# Fitting a minibinder to an ABM domain-containing protein

How does a small protein grip a surface where greasy and charged groups sit side by side? Covering nonpolar side chains is generally favorable, but stripping water from a neighboring charge is costly unless a partner takes its place. We meet this problem on an ABM domain-containing protein from the Bacteroidota/Chlorobiota group.

Here is the target sequence: MLIRIVRLTLEPARVAEFLRLFQESEDQIRAMPGCRFLELWQDADQPHVYCTHSHWDSADALNAYRRSALFGQVWPATKVLFAAPPVAFSVRPAVLPPAPGQI

And here is our starting binder, 77 residues long: SSAEEERAFRKFERGEESIDNIFMKIGQKAGSTKDKALSRAYKALFRSLHARMAKRYANDPKVQKRLAIDRADYEFF

Predicted structure:
Amino acid sequence: MLIRIVRLTLEPARVAEFLRLFQESEDQIRAMPGCRFLELWQDADQPHVYCTHSHWDSADALNAYRRSALFGQVWPATKVLFAAPPVAFSVRPAVLPPAPGQI
Amino acid sequence: SSAEEERAFRKFERGEESIDNIFMKIGQKAGSTKDKALSRAYKALFRSLHARMAKRYANDPKVQKRLAIDRADYEFF
């Protein structure tokens, strides 16, 4: 499982446009092969800053989405709303060692 | 190549294509090919054109903002 976090800084006057675009797109994104979860977060202090939080079966599944016709429509329409460069990264659930004293 | 760079640069100057579309197309080509040499060539084109436009439009804050957004998009997506 791959977890993808994308932080988006929107033009404040264009947040409503962004929210509408996300609402129109989210079910189609969840339907992409290998997408297991998608959620939109708002920054606690900055109402024009949002994060998308998504789960993918693999990096290949995420990359297939990025090459899809859906991404080619949604992402350019979203990017024109940005006030600042996006920040993105991918993570996996960490593997923790056994807790001390459980041997 | 320099010929592809010149064509892309001129498309923007003529108002025929946006900065976002130019760099998104180059980045997509770099990421979609399995030919490693071709991918490297598209990555070099991205960097060269980006640097050229950043210099040419150094005093244009709207262009600088779009260039920064497109660079981040390329690096993270």

Every structure and every verdict on binding here is a computed prediction, untested by experiment.

At the start, the binder's helix 2 sets Met24 against target Phe71, Trp75 and Pro76. Binder Asp70, on helix 4, and Asp73, in the loop that follows, form salt bridges with target Lys79. Each trial makes a few replacements in the baseline, meaning the best design so far, and they carry forward only if the variant ranks higher.

## Trial 1

We begin with Arg66Trp, Asp70Gln and Phe77Trp, and the result is a predicted loss. In the baseline, binder Arg66 hydrogen-bonds to the backbone of target Lys79 while Asp70 pairs with its charge, and the terminal Phe77 only grazes the target. The variant cannot be placed reliably, so we can only suspect that giving up those polar partners is costly.

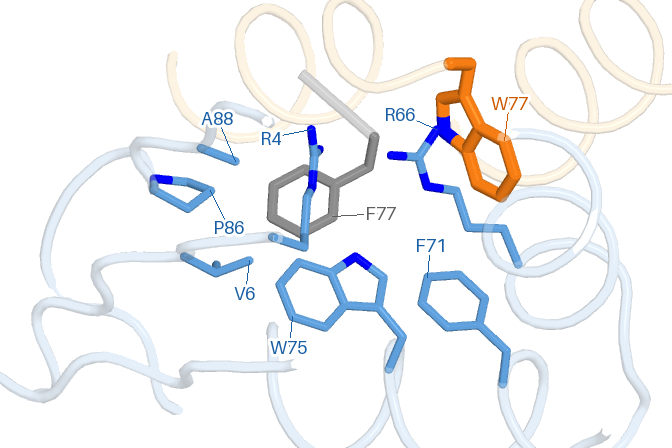
Phe77Trp is overlaid on the earlier pose near target Arg66, Phe71 and Trp75, with the old side chain gray, the new one orange and target residues blue. These views use one predicted model apiece and draw its polar contacts as dashes; the text follows the consensus of the predictions, so the two can differ.

## Trial 2

Met24Tyr with Asp70Lys underperforms in silico. No trustworthy pose emerges to show how tyrosine fits methionine's aromatic patch. Position 70 offers a plausible explanation: an acid that paired with target Lys79 becomes a positive charge, which could repel it.

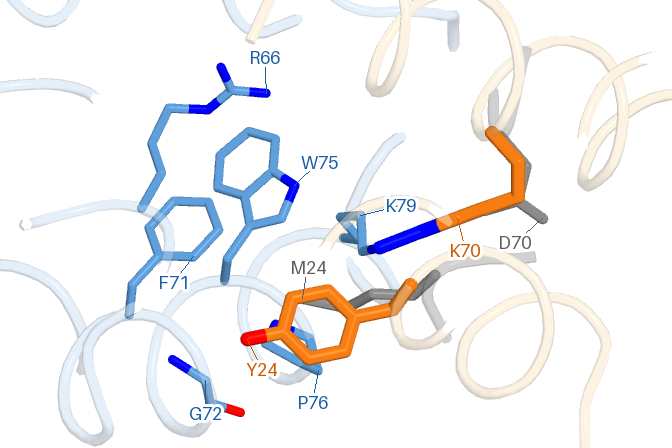
Met24Tyr and Asp70Lys appear with target Phe71, Trp75, Pro76 and Lys79.

## Trial 3

Now pair Met24Tyr with Ser32Thr, and we get a predicted gain. Binder Tyr24 keeps methionine's contacts with target Phe71, Trp75 and Pro76 and adds Gly72. Further along helix 2, threonine, one methyl group larger, rests against target Arg67, which serine only brushed. Either could contribute, and both enter the baseline. Since tyrosine is tolerated here, Asp70Lys looks the likelier culprit in trial 2.

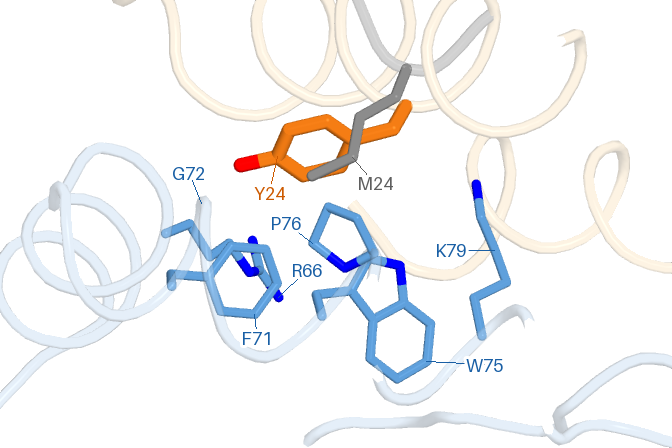
Met24Tyr is shown among target Phe71, Gly72, Trp75 and Pro76.

## Trial 4

Tyr24Met and Tyr74Asp leave the prediction essentially unchanged. Yet the binder shifts: Met24 lies against target Pro76, Ala77 and Val80, binder Asp20 moves from target Lys79 to Val80, and binder Gln28 hydrogen-bonds to the backbone of target Gln73. Position 74, in the binder's loop, makes no lasting contact either way. New contacts seem to offset old ones, and we keep the baseline.

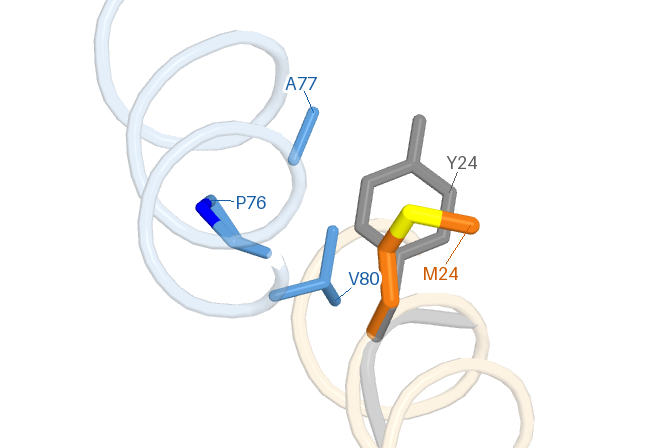
Tyr24Met is seen beside target Pro76, Ala77 and Val80, with the old binder laid onto the new pose.

## Trial 5

With Tyr24Phe, Thr32Ser and Phe76Leu, the computed outcome is a tie. Phenylalanine touches the same four target residues as tyrosine, suggesting that the hydroxyl is dispensable. Serine largely lets go of target Arg67. Binder Leu76 trades target Trp75 for Pro86, keeps Ala88, and makes backbone hydrogen bonds to target Arg4 and Arg66. Nothing carries forward.

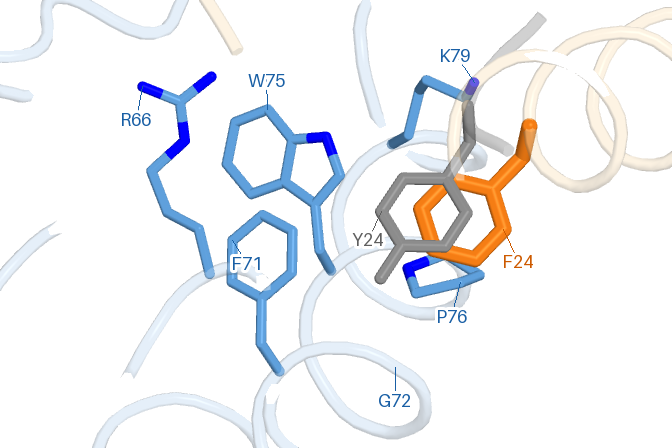
Tyr24Phe is drawn with target Phe71, Gly72, Trp75 and Pro76.

## Trial 6

Asp20Glu and Thr32Tyr are expected to hurt badly. In the baseline, these helix 2 positions contact target Lys79 and Arg67, respectively. Both side chains grow, tyrosine considerably, so crowding is possible, but without a dependable model of the complex we cannot tell.

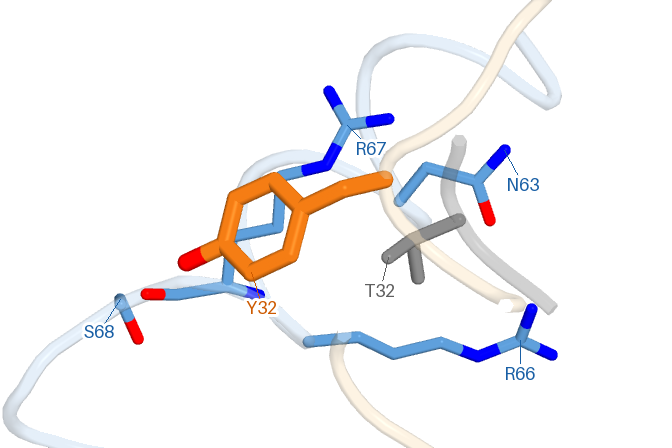
Thr32Tyr is superimposed on the earlier pose, near target Asn63, Arg66, Arg67 and Ser68.

## Trial 7

Tyr24Met together with Phe46Tyr is predicted to stabilize the complex. We see the shift from trial 4 again, with binder Met24 leaving the aromatic rings to lie on target Pro76, Ala77 and Val80, and binder Gln28 reaching target Gln73. On helix 3, where Phe46 had no steady partner, tyrosine hydrogen-bonds to target Lys79. Its added hydroxyl is an attractive explanation, although the two variants also differ at binder position 74. We carry both replacements forward.

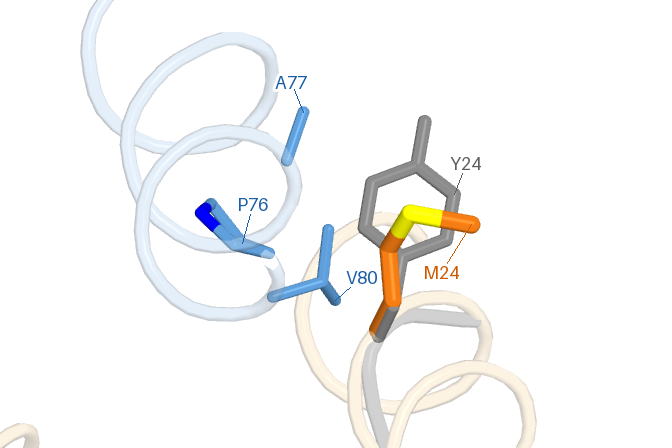
Target Pro76, Ala77 and Val80 frame Tyr24Met, with the old binder placed on the new pose.

## Trial 8

Asp73Glu and Phe76Leu bring a large predicted loss. In the baseline loop, Asp73 hydrogen-bonds to target Trp75 and pairs with Lys79, while binder Phe76 leans on target Ala88. The variant finds no convincing pose. Glutamate keeps the charge but adds a carbon, so the geometry may suffer; leucine, tolerated in trial 5, could also behave differently on this shifted baseline.

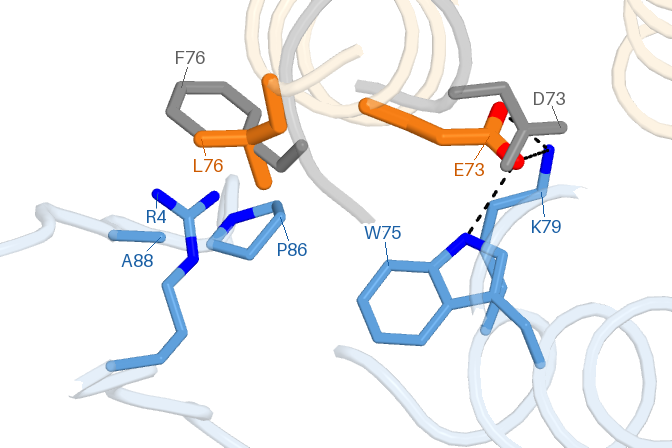
Phe76Leu and Asp73Glu appear near target Arg4, Trp75, Lys79 and Ala88.

## Trial 9

The combination of Asp20Glu, Gly27Leu and Phe77Met outperforms the baseline in silico. On helix 2, glutamate keeps aspartate's contact with target Val80, and leucine lays a nonpolar side chain on target Pro76, which glycine scarcely reached. Methionine gives up phenylalanine's contacts with target Phe71 and Trp75. Elsewhere, binder Arg66 gains a hydrogen bond to the backbone of target Lys79, while binder Tyr46 loses its bond to that lysine. Covering the proline makes chemical sense, but no replacement is isolated. All three join the baseline.

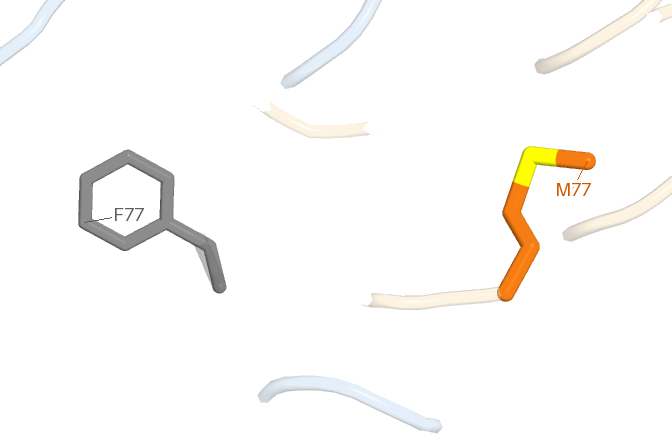
Phe77Met is shown with the old binder laid onto the new pose and no target residue close enough to draw.

## Trial 10

Gly31Asn, Thr32Asn and Ala72Ser are predicted to destabilize the complex severely. On helix 2, Asn31 gains a hydrogen bond to the backbone of target Gly72, while Asn32 mostly loses threonine's contact with target Gln73. In the loop, Ser72 newly touches target Pro86. These contacts do not explain so large a drop, though taking polar groups out of water may contribute.

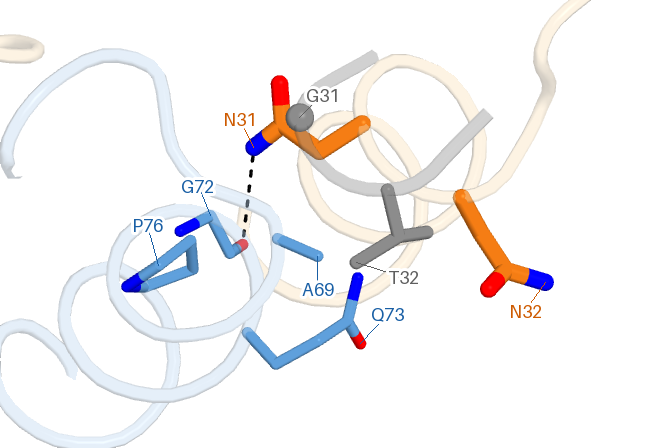
Gly31Asn and Thr32Asn are drawn with target Ala69, Gly72, Gln73 and Pro76.

## Trial 11

Next come Glu20Asp, Asn21Ser and Asp73Phe, which are expected to hurt. Binder Asp73 hardly touches the target in this baseline, whereas phenylalanine reaches target Phe71, Trp75, Pro76 and Lys79. Binder Asp20 also meets that lysine, and Ser21 has no steady partner. But the pose moves, pulling binder Met24 off target Ala77 and Val80, and binder Leu27 off target Pro76. The loop's new packing may come at the expense of helix 2.

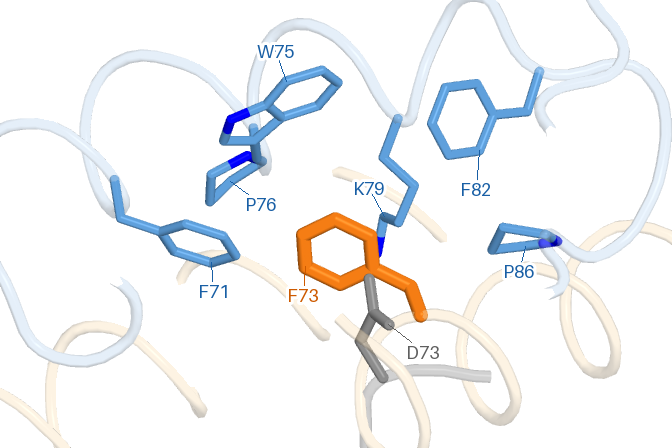
Asp73Phe is shown among target Phe71, Trp75, Pro76 and Lys79.

## Trial 12

For Thr32Asn, Ala51Glu and Asp73Glu, the prediction is a loss. Locally, things look appealing: binder Glu73 hydrogen-bonds to target Trp75 and pairs with Lys79, and binder Asn32 leaves target Gln73 to bond with the backbone of Arg67. Position 51 on helix 3 stays out of contact. Once more, however, the binder shifts, shedding the same Met24 and Leu27 contacts as in trial 11, which may outweigh the new bonds.

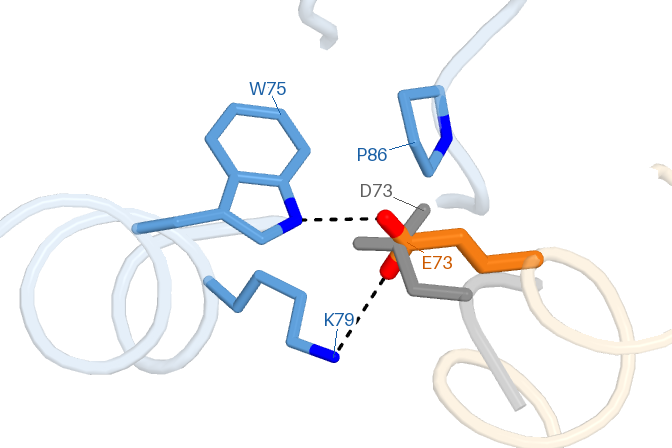
Asp73Glu appears beside target Trp75, Lys79 and Pro86.

## Trial 13

A variant carrying Leu27Gly and Asp70His underperforms in silico. Glycine surrenders most of leucine's contact with target Pro76, while histidine on helix 4 settles against target Lys79, which aspartate only skimmed. Binder Tyr46 regains its bond to that lysine, but binder Lys65 and Arg66 lose hydrogen bonds to the target backbone. Either replacement could be responsible.

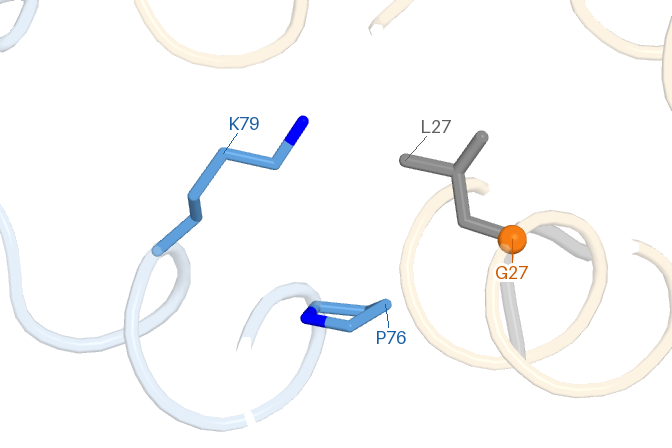
Leu27Gly is drawn with target Pro76 and Lys79.

## Trial 14

Combine Leu27Gly with Met77Phe, and the prediction holds about level. Contact with target Pro76 fades again, but the terminal phenylalanine reaches target Phe71, where methionine had no stable contact. One nonpolar contact may compensate for another, so leucine is not indispensable. The baseline stays.

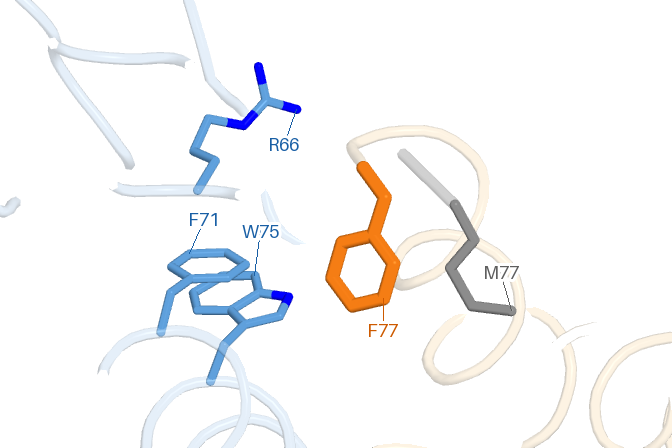
Met77Phe is seen near target Arg66, Phe71 and Trp75.

## Trial 15

Met24Gln and Asp73Leu produce a steep predicted loss. There is no reliable pose to inspect. Glutamine would bring a polar amide to target Pro76, Ala77 and Val80, a nonpolar surface suited to methionine, and leucine removes a loop charge near target Trp75. Both are reasonable suspects.

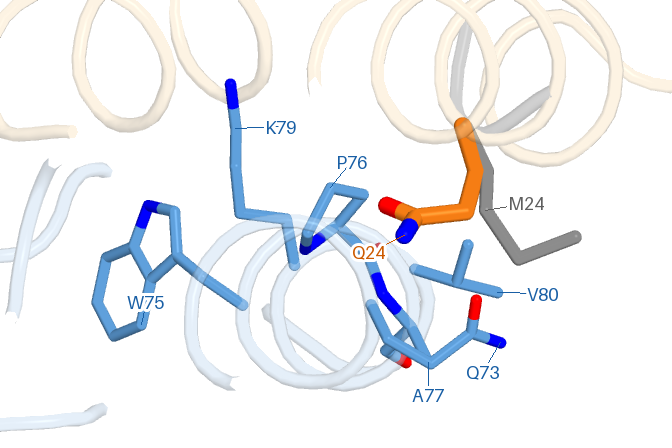
Met24Gln is overlaid on the earlier pose, beside target Pro76, Ala77 and Val80.

## Trial 16

Glu20Asp plus Leu27Gly underperforms by a wide margin in silico. The shorter acid barely reaches target Val80, and glycine loses target Pro76. As the pose shifts, binder Met24 leaves target Ala77 and Val80, and binder Gln28 loses its hydrogen bond. Trimming two side chains together seems to loosen helix 2 more than new helix 4 contacts can repay.

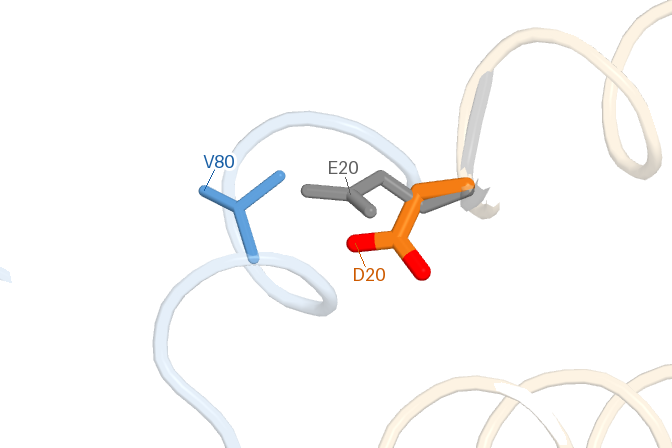
Glu20Asp is shown with target Val80, the old binder being laid onto the new pose.

## Trial 17

Glu20Asp plus Asp70His is expected to help. With binder Leu27 present, Asp20 keeps its contact with target Val80, and histidine lies against both Lys79 and Val80, offering a broader surface than aspartate did. Binder Tyr46 hydrogen-bonds to target Lys79 and binder Lys65 pairs with target Glu11, although two bonds to the target backbone disappear. Both replacements enter the baseline. Notice that each fared poorly alongside Leu27Gly, which suggests that their value depends on the packing around them.

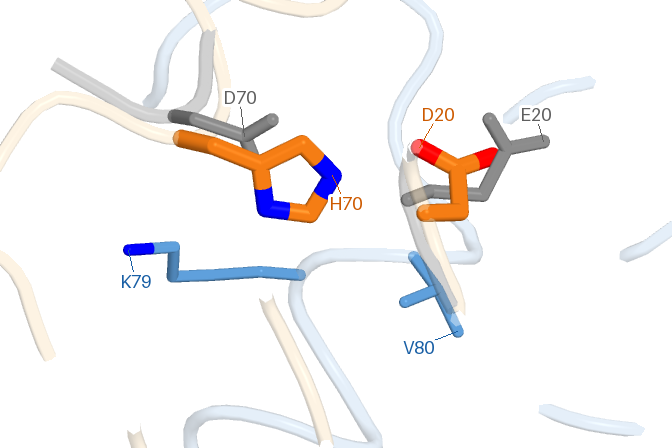
Asp70His and Glu20Asp appear with target Lys79 and Val80.

## Trial 18

Asp20Val, Glu75Tyr and Met77Val are predicted to destabilize the complex greatly. In this baseline, binder Asp20 touches target Val80, binder Glu75 makes a backbone hydrogen bond to target Arg4, and binder Met77 now nestles against target Tyr65, Arg66 and Phe71. A short, branched valine might not reach as far, and two negative charges vanish, but the variant's placement is too uncertain to settle the cause.

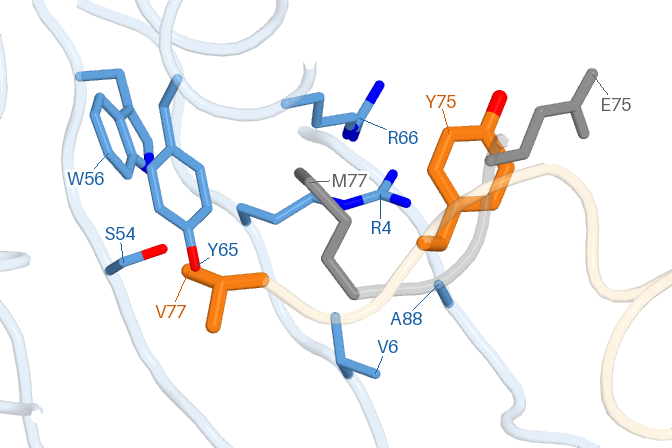
Met77Val and Glu75Tyr are drawn near target Arg4, Tyr65, Arg66 and Ala88.

## Trial 19

From Gln28Asp, Gly31Leu and Glu75Arg we get a large predicted loss. With no credible pose, we reason from the baseline. Aspartate may be too short to keep glutamine's bond to the backbone of target Gln73, leucine may crowd the spot where glycine skims target Ser68, Ala69 and Gly72, and arginine brings a like charge toward target Arg4.

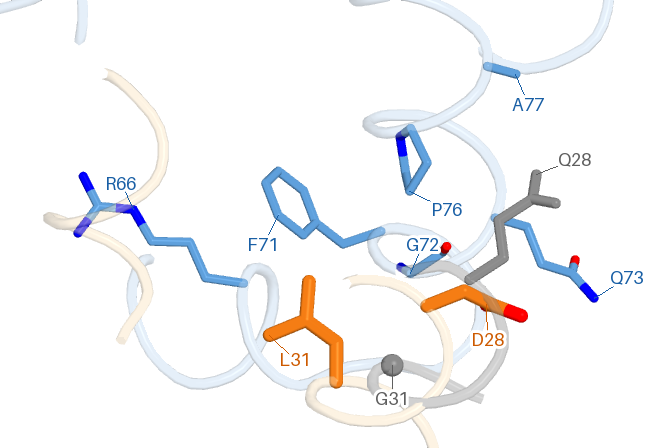
Gln28Asp and Gly31Leu are shown with target Gly72, Gln73 and Pro76.

## What this target wants

The best design overall comes from trial 17, with a confidently modelled interface that ranks far above the start. Its net replacements are Gly27Leu, Ser32Thr, Phe46Tyr, Asp70His and Phe77Met.

Here is its sequence: SSAEEERAFRKFERGEESIDNIFMKILQKAGTTKDKALSRAYKALYRSLHARMAKRYANDPKVQKRLAIHRADYEFM

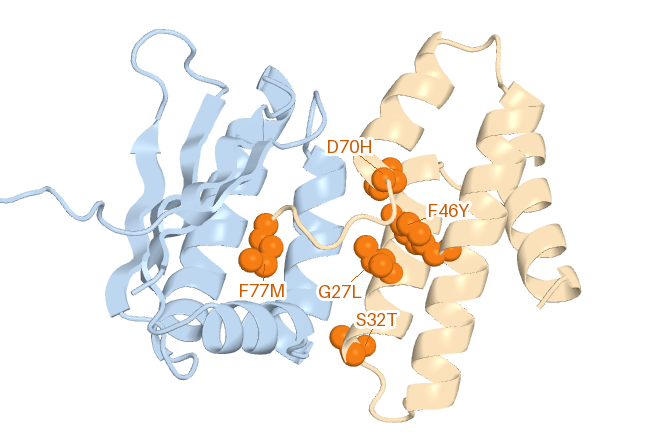
The whole final complex shows the target in pale blue, the binder in pale orange, and side chains that differ from the start as orange spheres.

First, the predictions favor nonpolar cover for target Pro76, Ala77 and Val80, supplied by binder Met24 and Leu27. Around them on helix 2, Gln28 provides an amide that reaches the target backbone, positions 31 and 32 stay small as glycine and threonine, and position 20 accepts either acid, depending on its neighbors.

Second, they favor surrounding target Lys79 with partners for both its polar groups and its carbon chain: a hydrogen bond from binder Tyr46, and packing from binder Ile69 and His70. Nearby, the binder's positive Lys65 and Arg66 pair with target Glu11. At the binder's tail, hydrophobic side chains complete the interface, with Phe76 on target Pro86, Val87 and Ala88, and Met77 on target Tyr65, Arg66 and Phe71.

Finally, the predictions disfavor variants with lysine at binder position 70, glutamine at 24, larger residues at 31 or 32, or any tested substitute for Asp73 or Glu75. These warnings come from combined replacements, so each is provisional. The broader lesson is to be wary of an attractive new contact if it pulls helix 2 off its nonpolar patch.